# Side-chain requirements of a minibinder for a sarcosine oxidase gamma subunit

The surface covered by the binder combines the edges of several strands with neighbouring loops and a little helix. Methionine, leucine and proline side chains lie there among polar and acidic ones. It belongs to an Acetobacteraceae protein of the sarcosine oxidase gamma subunit family, and the sequence may represent a single domain.

Target: MSDVMTASQARFDVAAGPDLRRWVLQGRDAGLAAGAAAFGLSGVPDMLRTAQVAGGTAARLGPHELVFFAEPDRADAICSALQAGLKDIPSSLVEISDRQVAIDISGPDVELVLSSLSPMDFNIRAFPVGMATRTLLAKADGMVWRTGPQSFRLEVWRSFVPYMTEYLQKVACDVRF

Starting binder, a helical design of 63 residues: GIEEVLKELDEFYRIFFFNFMSHHKKYSKYSEKEAVKKFIEYFKGIYPEEYEESKEILLKLLN

Modelled complex:
Amino acid sequence: MSDVMTASQARFDVAAGPDLRRWVLQGRDAGLAAGAAAFGLSGVPDMLRTAQVAGGTAARLGPHELVFFAEPDRADAICSALQAGLKDIPSSLVEISDRQVAIDISGPDVELVLSSLSPMDFNIRAFPVGMATRTLLAKADGMVWRTGPQSFRLEVWRSFVPYMTEYLQKVACDVRF
Amino acid sequence: GIEEVLKELDEFYRIFFFNFMSHHKKYSKYSEKEAVKKFIEYFKGIYPEEYEESKEILLKLLN
């Protein structure tokens, strides 16, 4: 009992993230503004930042891109609002729920583990809480989002989840030593 | 110089560039010029459309 708990939980944990619905909005300023408003935000999030509403999160992943995440009990309402708000505005809204999966990682060594996977600086001053970006995660393209002082959410293609989970567990073991 | 080129770019590129260069300053032996070359290759792979949109300006970082 104590051996497993001491080694694993002292430094770094990997867990399945929540089951979410997901949309990518691509468009110009008017489209991004309309999408943000339809999602319930007062404005488009700053570059590479996230913003929250009840049951949802939006991430500004670039000049022309928002990604929306919705908890299951809010997803239909959010989807309907996005479709209505964007109806007559040049933009592209694509649901990606079935293609991407969330992996939650946490612990005092989380920044060190991520630095071994990605060429980004994950120090909290360089990657503050609420920041999100696309990046390489070992061999996989993904999104990384700092959710707390010692926690991140990774979004990867579903087919990479077993690879990424095994990789993260192996790297966490190596980094501790 | 690099700062002058970065001023021609949207804030998105500057945030990403400085973060990437901070990582390489901590963990690599590359010269600044070589690290910039690595940044451009990496950025093109992750944000290909944004790379193409600002390619002309981004490549000035290598000068």

All structures and effects described here come from comparing predicted interfaces, and none is measured. Each step makes substitutions in the parent, the best binder so far.

## 1. E4K, E8D and H23Y

With E4K, E8D and H23Y together, the design ranks better and becomes the parent. Positions 4 and 8, in the binder's first helix, make no lasting contact with the target. In the second helix, Y23 rests against target P119 and M120, giving up the histidine's contacts with S115 and D121 and its hydrogen bond to the M120 backbone. Binder K26 gains contact with target D121. A larger aromatic ring may suit the proline and methionine, but no substitution can be credited separately.

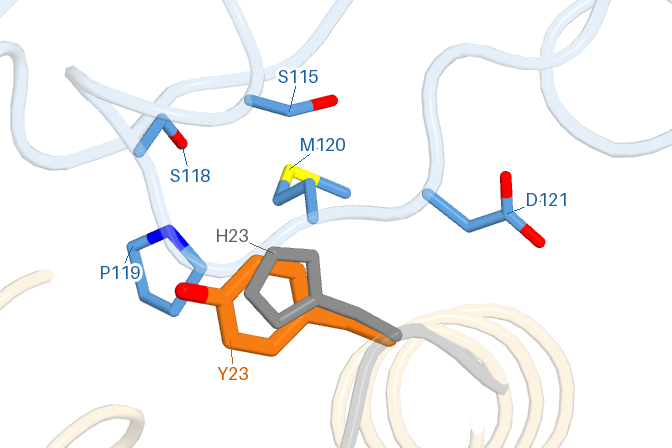
H23Y beside target S115, P119, M120 and D121, with the old side chain gray, the new one orange and target residues blue. Only one of the repeated predictions is pictured each time, with dashes for its possible hydrogen bonds; the text counts only contacts that most of the models share.

## 2. I15W

I15W comes out far behind in the prediction. In the parent, I15 of the second helix meets target L48, a simple pairing of aliphatic groups. The variant cannot be placed reliably on the target, perhaps because the indole is too bulky for this site.

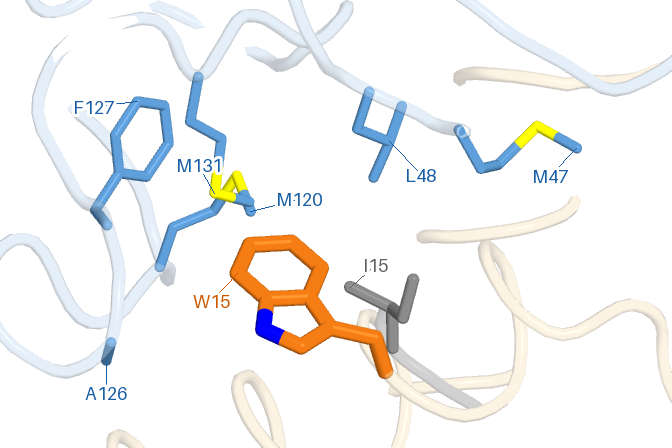
I15W overlaid on the parent's pose, near target M47, L48, M120 and F127.

## 3. E50Y

E50Y leaves the ranking essentially unchanged, and the parent stays. E50, in the fourth helix, touches target P63 and lies near the similarly charged E65. Tyrosine removes that pairing, lies along target G62, P63 and H64, and hydrogen-bonds to the H64 backbone. However, binder Y47 loses its side-on contact with target L61, as does binder E53 with H64, so gains and losses may cancel.

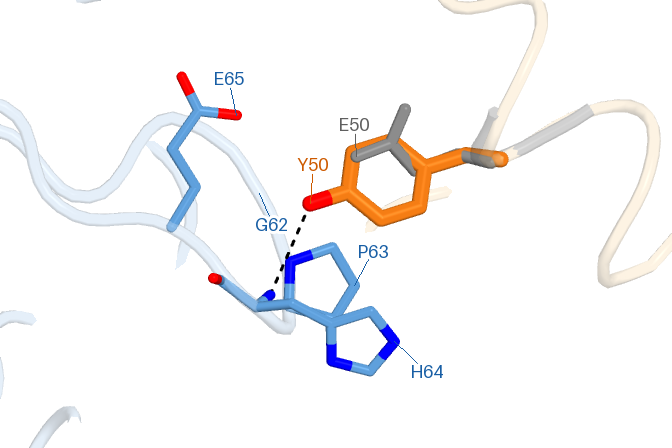
E50Y beside target G62, P63, H64 and E65.

## 4. N19D, F20A and Y47L

Combining N19D, F20A and Y47L is predicted to destabilize the complex greatly, leaving no dependable binding mode. Binder N19 hydrogen-bonds to the backbone of target D121 and A126, and aspartate would replace its donor with a charge near D121. Alanine removes the ring that covers target P119. Leucine cannot reproduce the hydrogen bonds from the binder's loop residue Y47 to target T133 and the backbone of L61 and R134. Any of these losses could contribute.

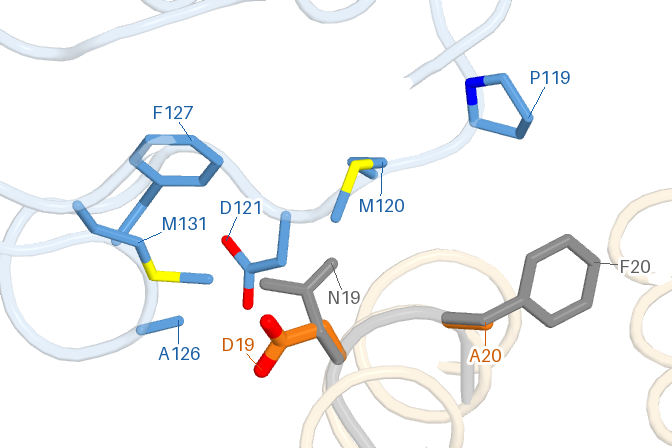
N19D and F20A overlaid on the parent's pose, near target P119, M120, D121 and A126.

## 5. K26Y, Y27R and Y47R

The variant carrying K26Y, Y27R and Y47R ranks far worse, and its position on the target is uncertain. In the parent's second helix, K26 forms a salt bridge with target D121, which tyrosine cannot do, and Y27 touches and hydrogen-bonds to target S115. Arginine at 47 would put a positive charge beside target R134. These possible costs cannot be separated.

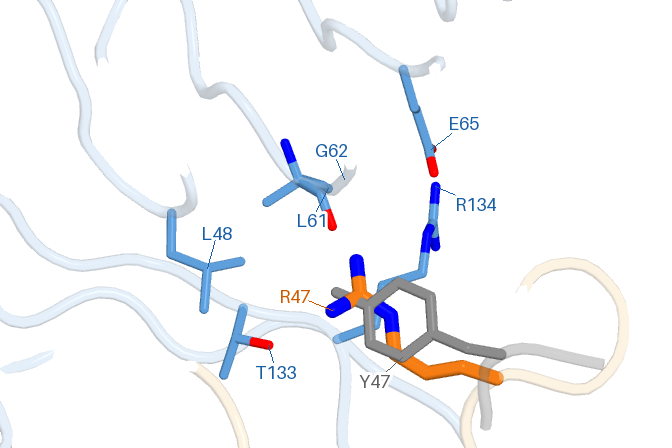
Y47R overlaid on the parent's pose, near target L61, T133 and R134.

## 6. L9F, Y23M and Y27D

L9F, Y23M and Y27D yield what is expected to be a much weaker binder, with no reliable docking. Binder L9, in a loop, has no persistent target contact. The other substitutions strip aromatic rings from target P119, M120 and S115, which may matter, although an effect of F9 on the binder's fold is also possible.

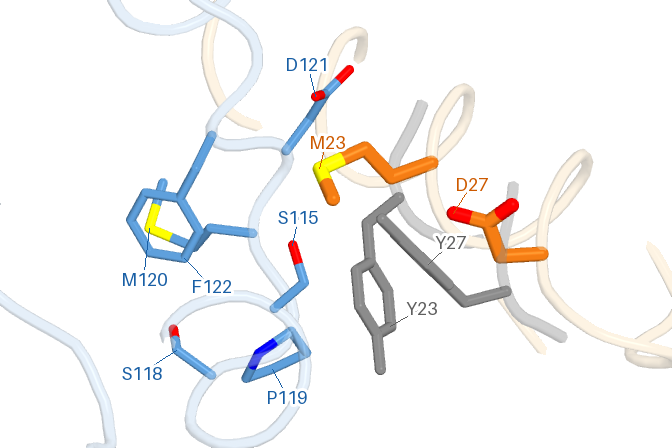
Y23M and Y27D overlaid on the parent's pose, near target S115, P119 and M120.

## 7. E50K

On its own, E50K falls far behind in the prediction. Lysine might seem a natural partner for target E65, yet no convincing complex emerges. Since tyrosine is tolerated here, the negative charge is not essential, and the contacts do not explain the result.

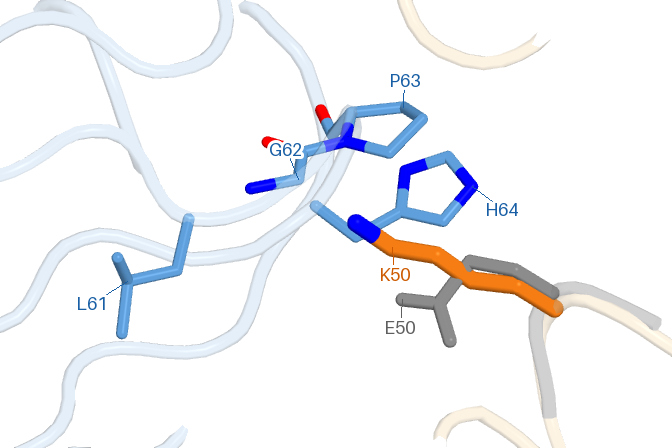
E50K overlaid on the parent's pose, near target L61, G62, P63 and H64.

## 8. F16L

F16L is predicted to stabilize the complex and is carried into the new parent. F16, in the second helix, reaches target L48, M120 and T133, whereas leucine touches only L48. Elsewhere, binder Y23 gains contact with target D121, and binder E53 no longer leans against H64. The smaller side chain may let the helix settle more comfortably, even though it touches less of the target.

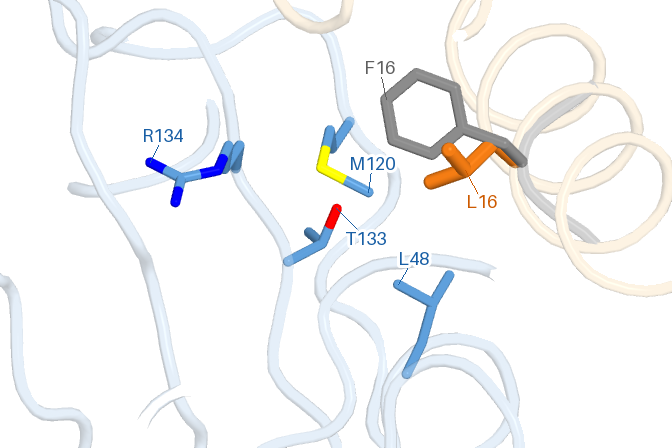
F16L among target L48, M120, T133 and R134.

## 9. L9V

The design ranks worse with L9V. Neither residue makes sustained contact with the target, so the interface offers no direct explanation. The shorter, β-branched valine may support the binder's own structure less well.

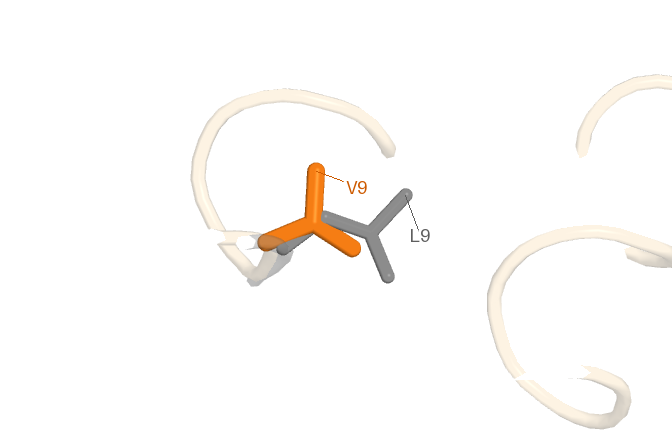
L9V, with no target residue near enough to be drawn.

## 10. K7E, L16F and K38R

Together, K7E, L16F and K38R come out behind in the prediction. Binder positions 7 and 38, in the first and third helices, do not engage the target, while F16 recovers its contacts with target M120 and T133. The result agrees with the preference for leucine in step 8, though the other substitutions may share responsibility.

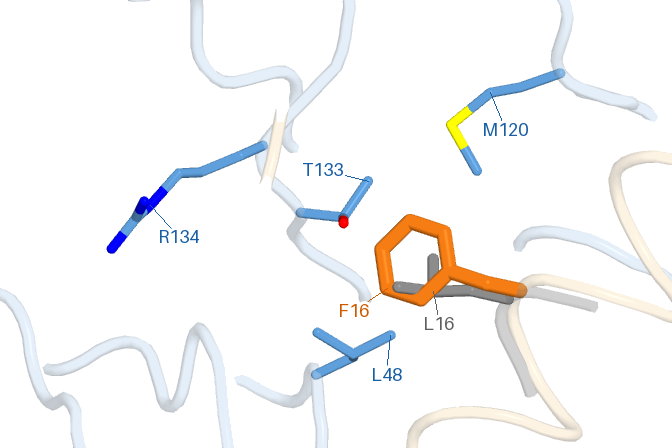
L16F among target L48, M120, T133 and R134.

## 11. S22K

S22K is expected to make a far weaker binder. S22, in the second helix, sits against target D121 and hydrogen-bonds to it. Lysine offers a complementary charge, but the variant finds no trustworthy placement. This close approach probably suits a short hydroxyl side chain better than a long, charged one.

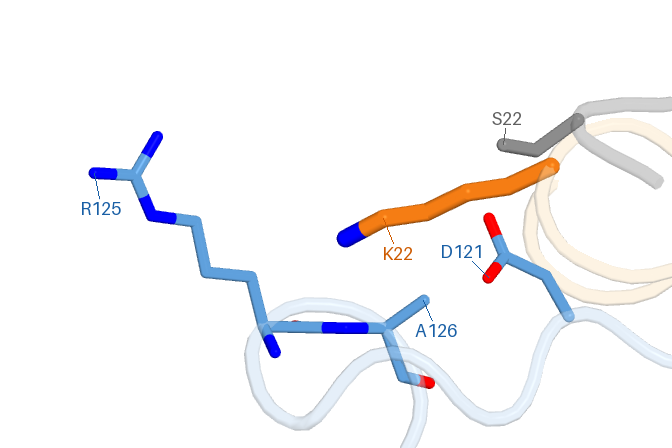
S22K overlaid on the parent's pose, near target D121, R125 and A126.

## 12. L62V

After L62V the design ranks about level with the parent, which is retained. The position lies near the end of the binder's fourth helix, and neither side chain engages the target, consistent with the neutral outcome.

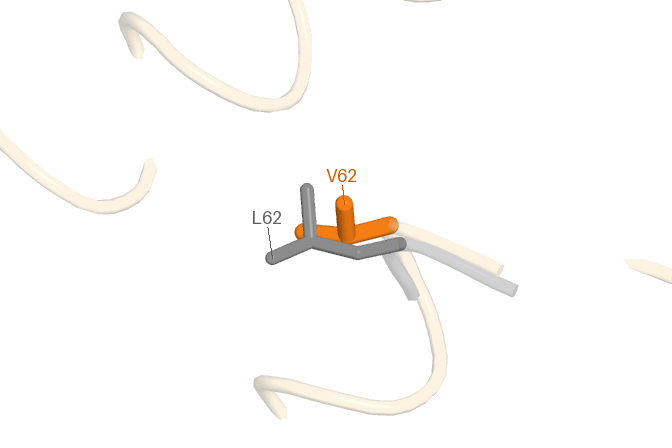
L62V, with no target residue within drawing range.

## 13. G45H

G45H makes little difference to the predicted stability and is not kept. G45, in the third helix, only grazes target D141. Histidine hydrogen-bonds to D141 and touches target L136, while binder I46 gains contact with target R134. There is apparently room here, but filling it with histidine brings no net advantage.

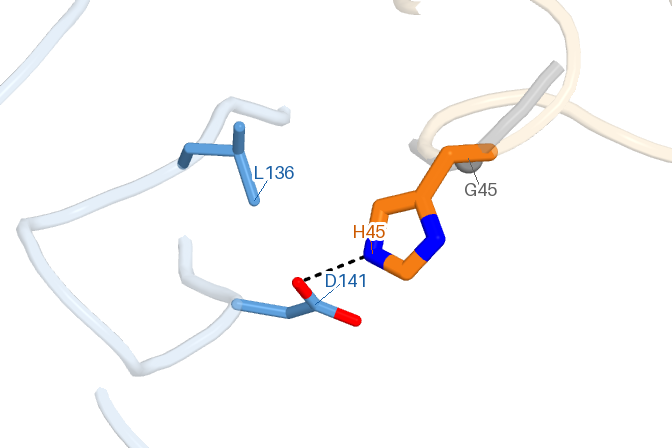
G45H beside target L136 and D141.

## 14. L16I, S22R and Y42K

L16I, S22R and Y42K jointly rank far worse, with no well-defined complex. Isoleucine alters the branching of the side chain facing target L48. Arginine replaces serine beside target D121, echoing step 11. Lysine removes the third-helix tyrosine that lies against target P119 and L136 and hydrogen-bonds to T135. S22R is a plausible cause, but it is not isolated.

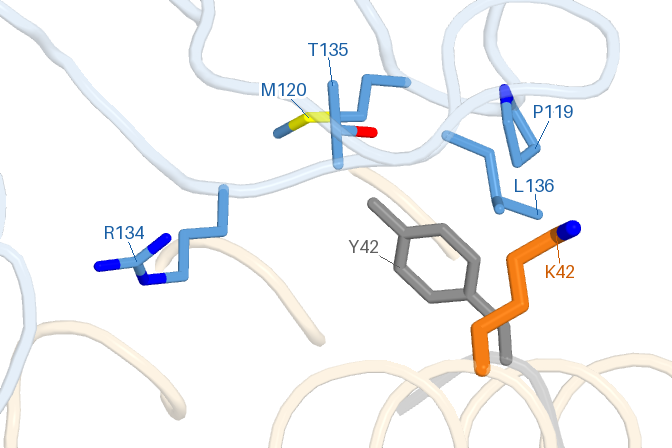
Y42K overlaid on the parent's pose, near target P119, T135 and L136.

## 15. G1S, D10I and Y23H

The prediction puts G1S, D10I and Y23H far behind the parent, without a credible docked arrangement. The binder's terminal G1 makes no steady contact, and its loop residue D10 only brushes target M47 and P63. Y23 covers target P119, M120 and D121. Histidine at 23 is compatible with docking in the starting design, so that reversal alone is not an obvious explanation.

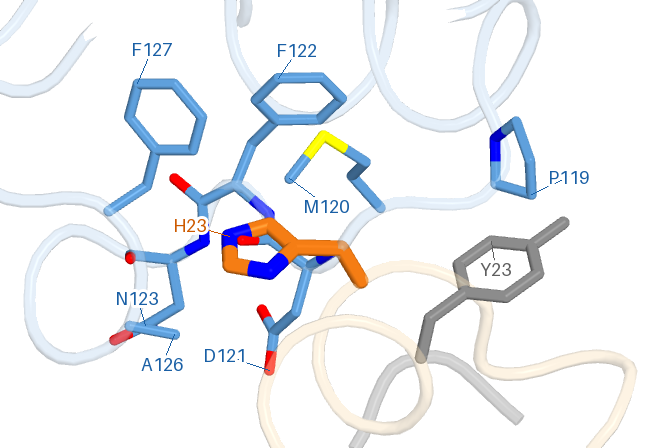
Y23H overlaid on the parent's pose, near target P119, M120 and D121.

## 16. Y47D

Y47D alone is predicted to destabilize the complex severely, and the binder loses its defined placement. The tyrosine lies against target L61 and R134 and hydrogen-bonds to their backbone and to T133. Aspartate probably lacks both the reach and the ring surface required. Leucine and arginine also accompany large losses here, although only in combinations.

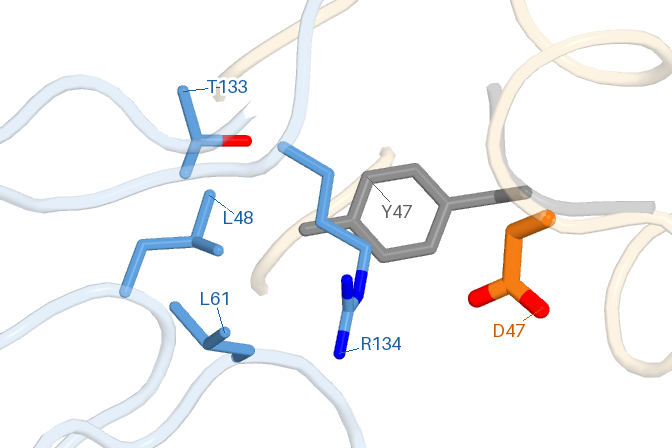
Y47D overlaid on the parent's pose, near target L48, L61, T133 and R134.

## The resulting design and the target's preferences

The best design is that of step 8, carrying E4K, E8D, F16L and H23Y. It ranks far better than the start, and its interface is predicted with confidence.

Final binder: GIEKVLKDLDEFYRILFFNFMSYHKKYSKYSEKEAVKKFIEYFKGIYPEEYEESKEILLKLLN

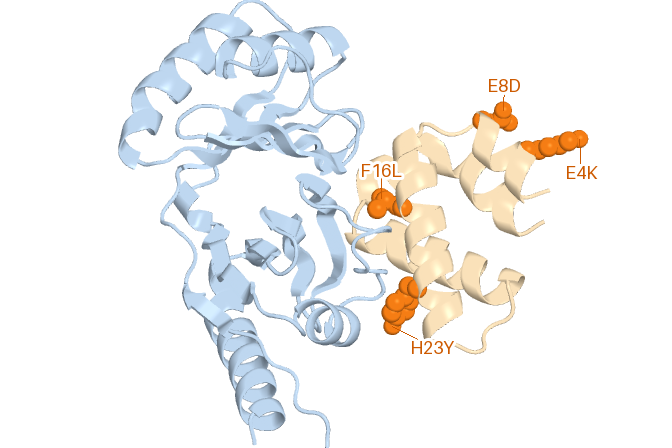
The final complex, with the target pale blue, the binder pale orange and side chains differing from the start as orange spheres.

The predictions favor nonpolar binder side chains around target L48: F12, which also covers M47, G62 and P63 but is never varied, and the moderately sized I15 and L16. Target D121 is met by binder N19, S22 and K26, which supply short hydrogen-bonding groups and a salt bridge. Binder F20, Y23 and Y42 place aromatic rings against target P119, with Y27 beside S115. Of these polar and aromatic positions, only 22 is tested alone. Along the target's strands, binder I46 contacts T135 and L136, and tyrosine is favored at 47, where it combines a ring with hydrogen bonding.

The predictions disfavor tryptophan at binder position 15, phenylalanine at 16, long basic residues at 22, aspartate at 47, lysine at 50 and valine at 9. Added contacts at 45 and 50 bring no clear benefit, and on this surface close fit appears to count for more than extra contact or simple charge matching.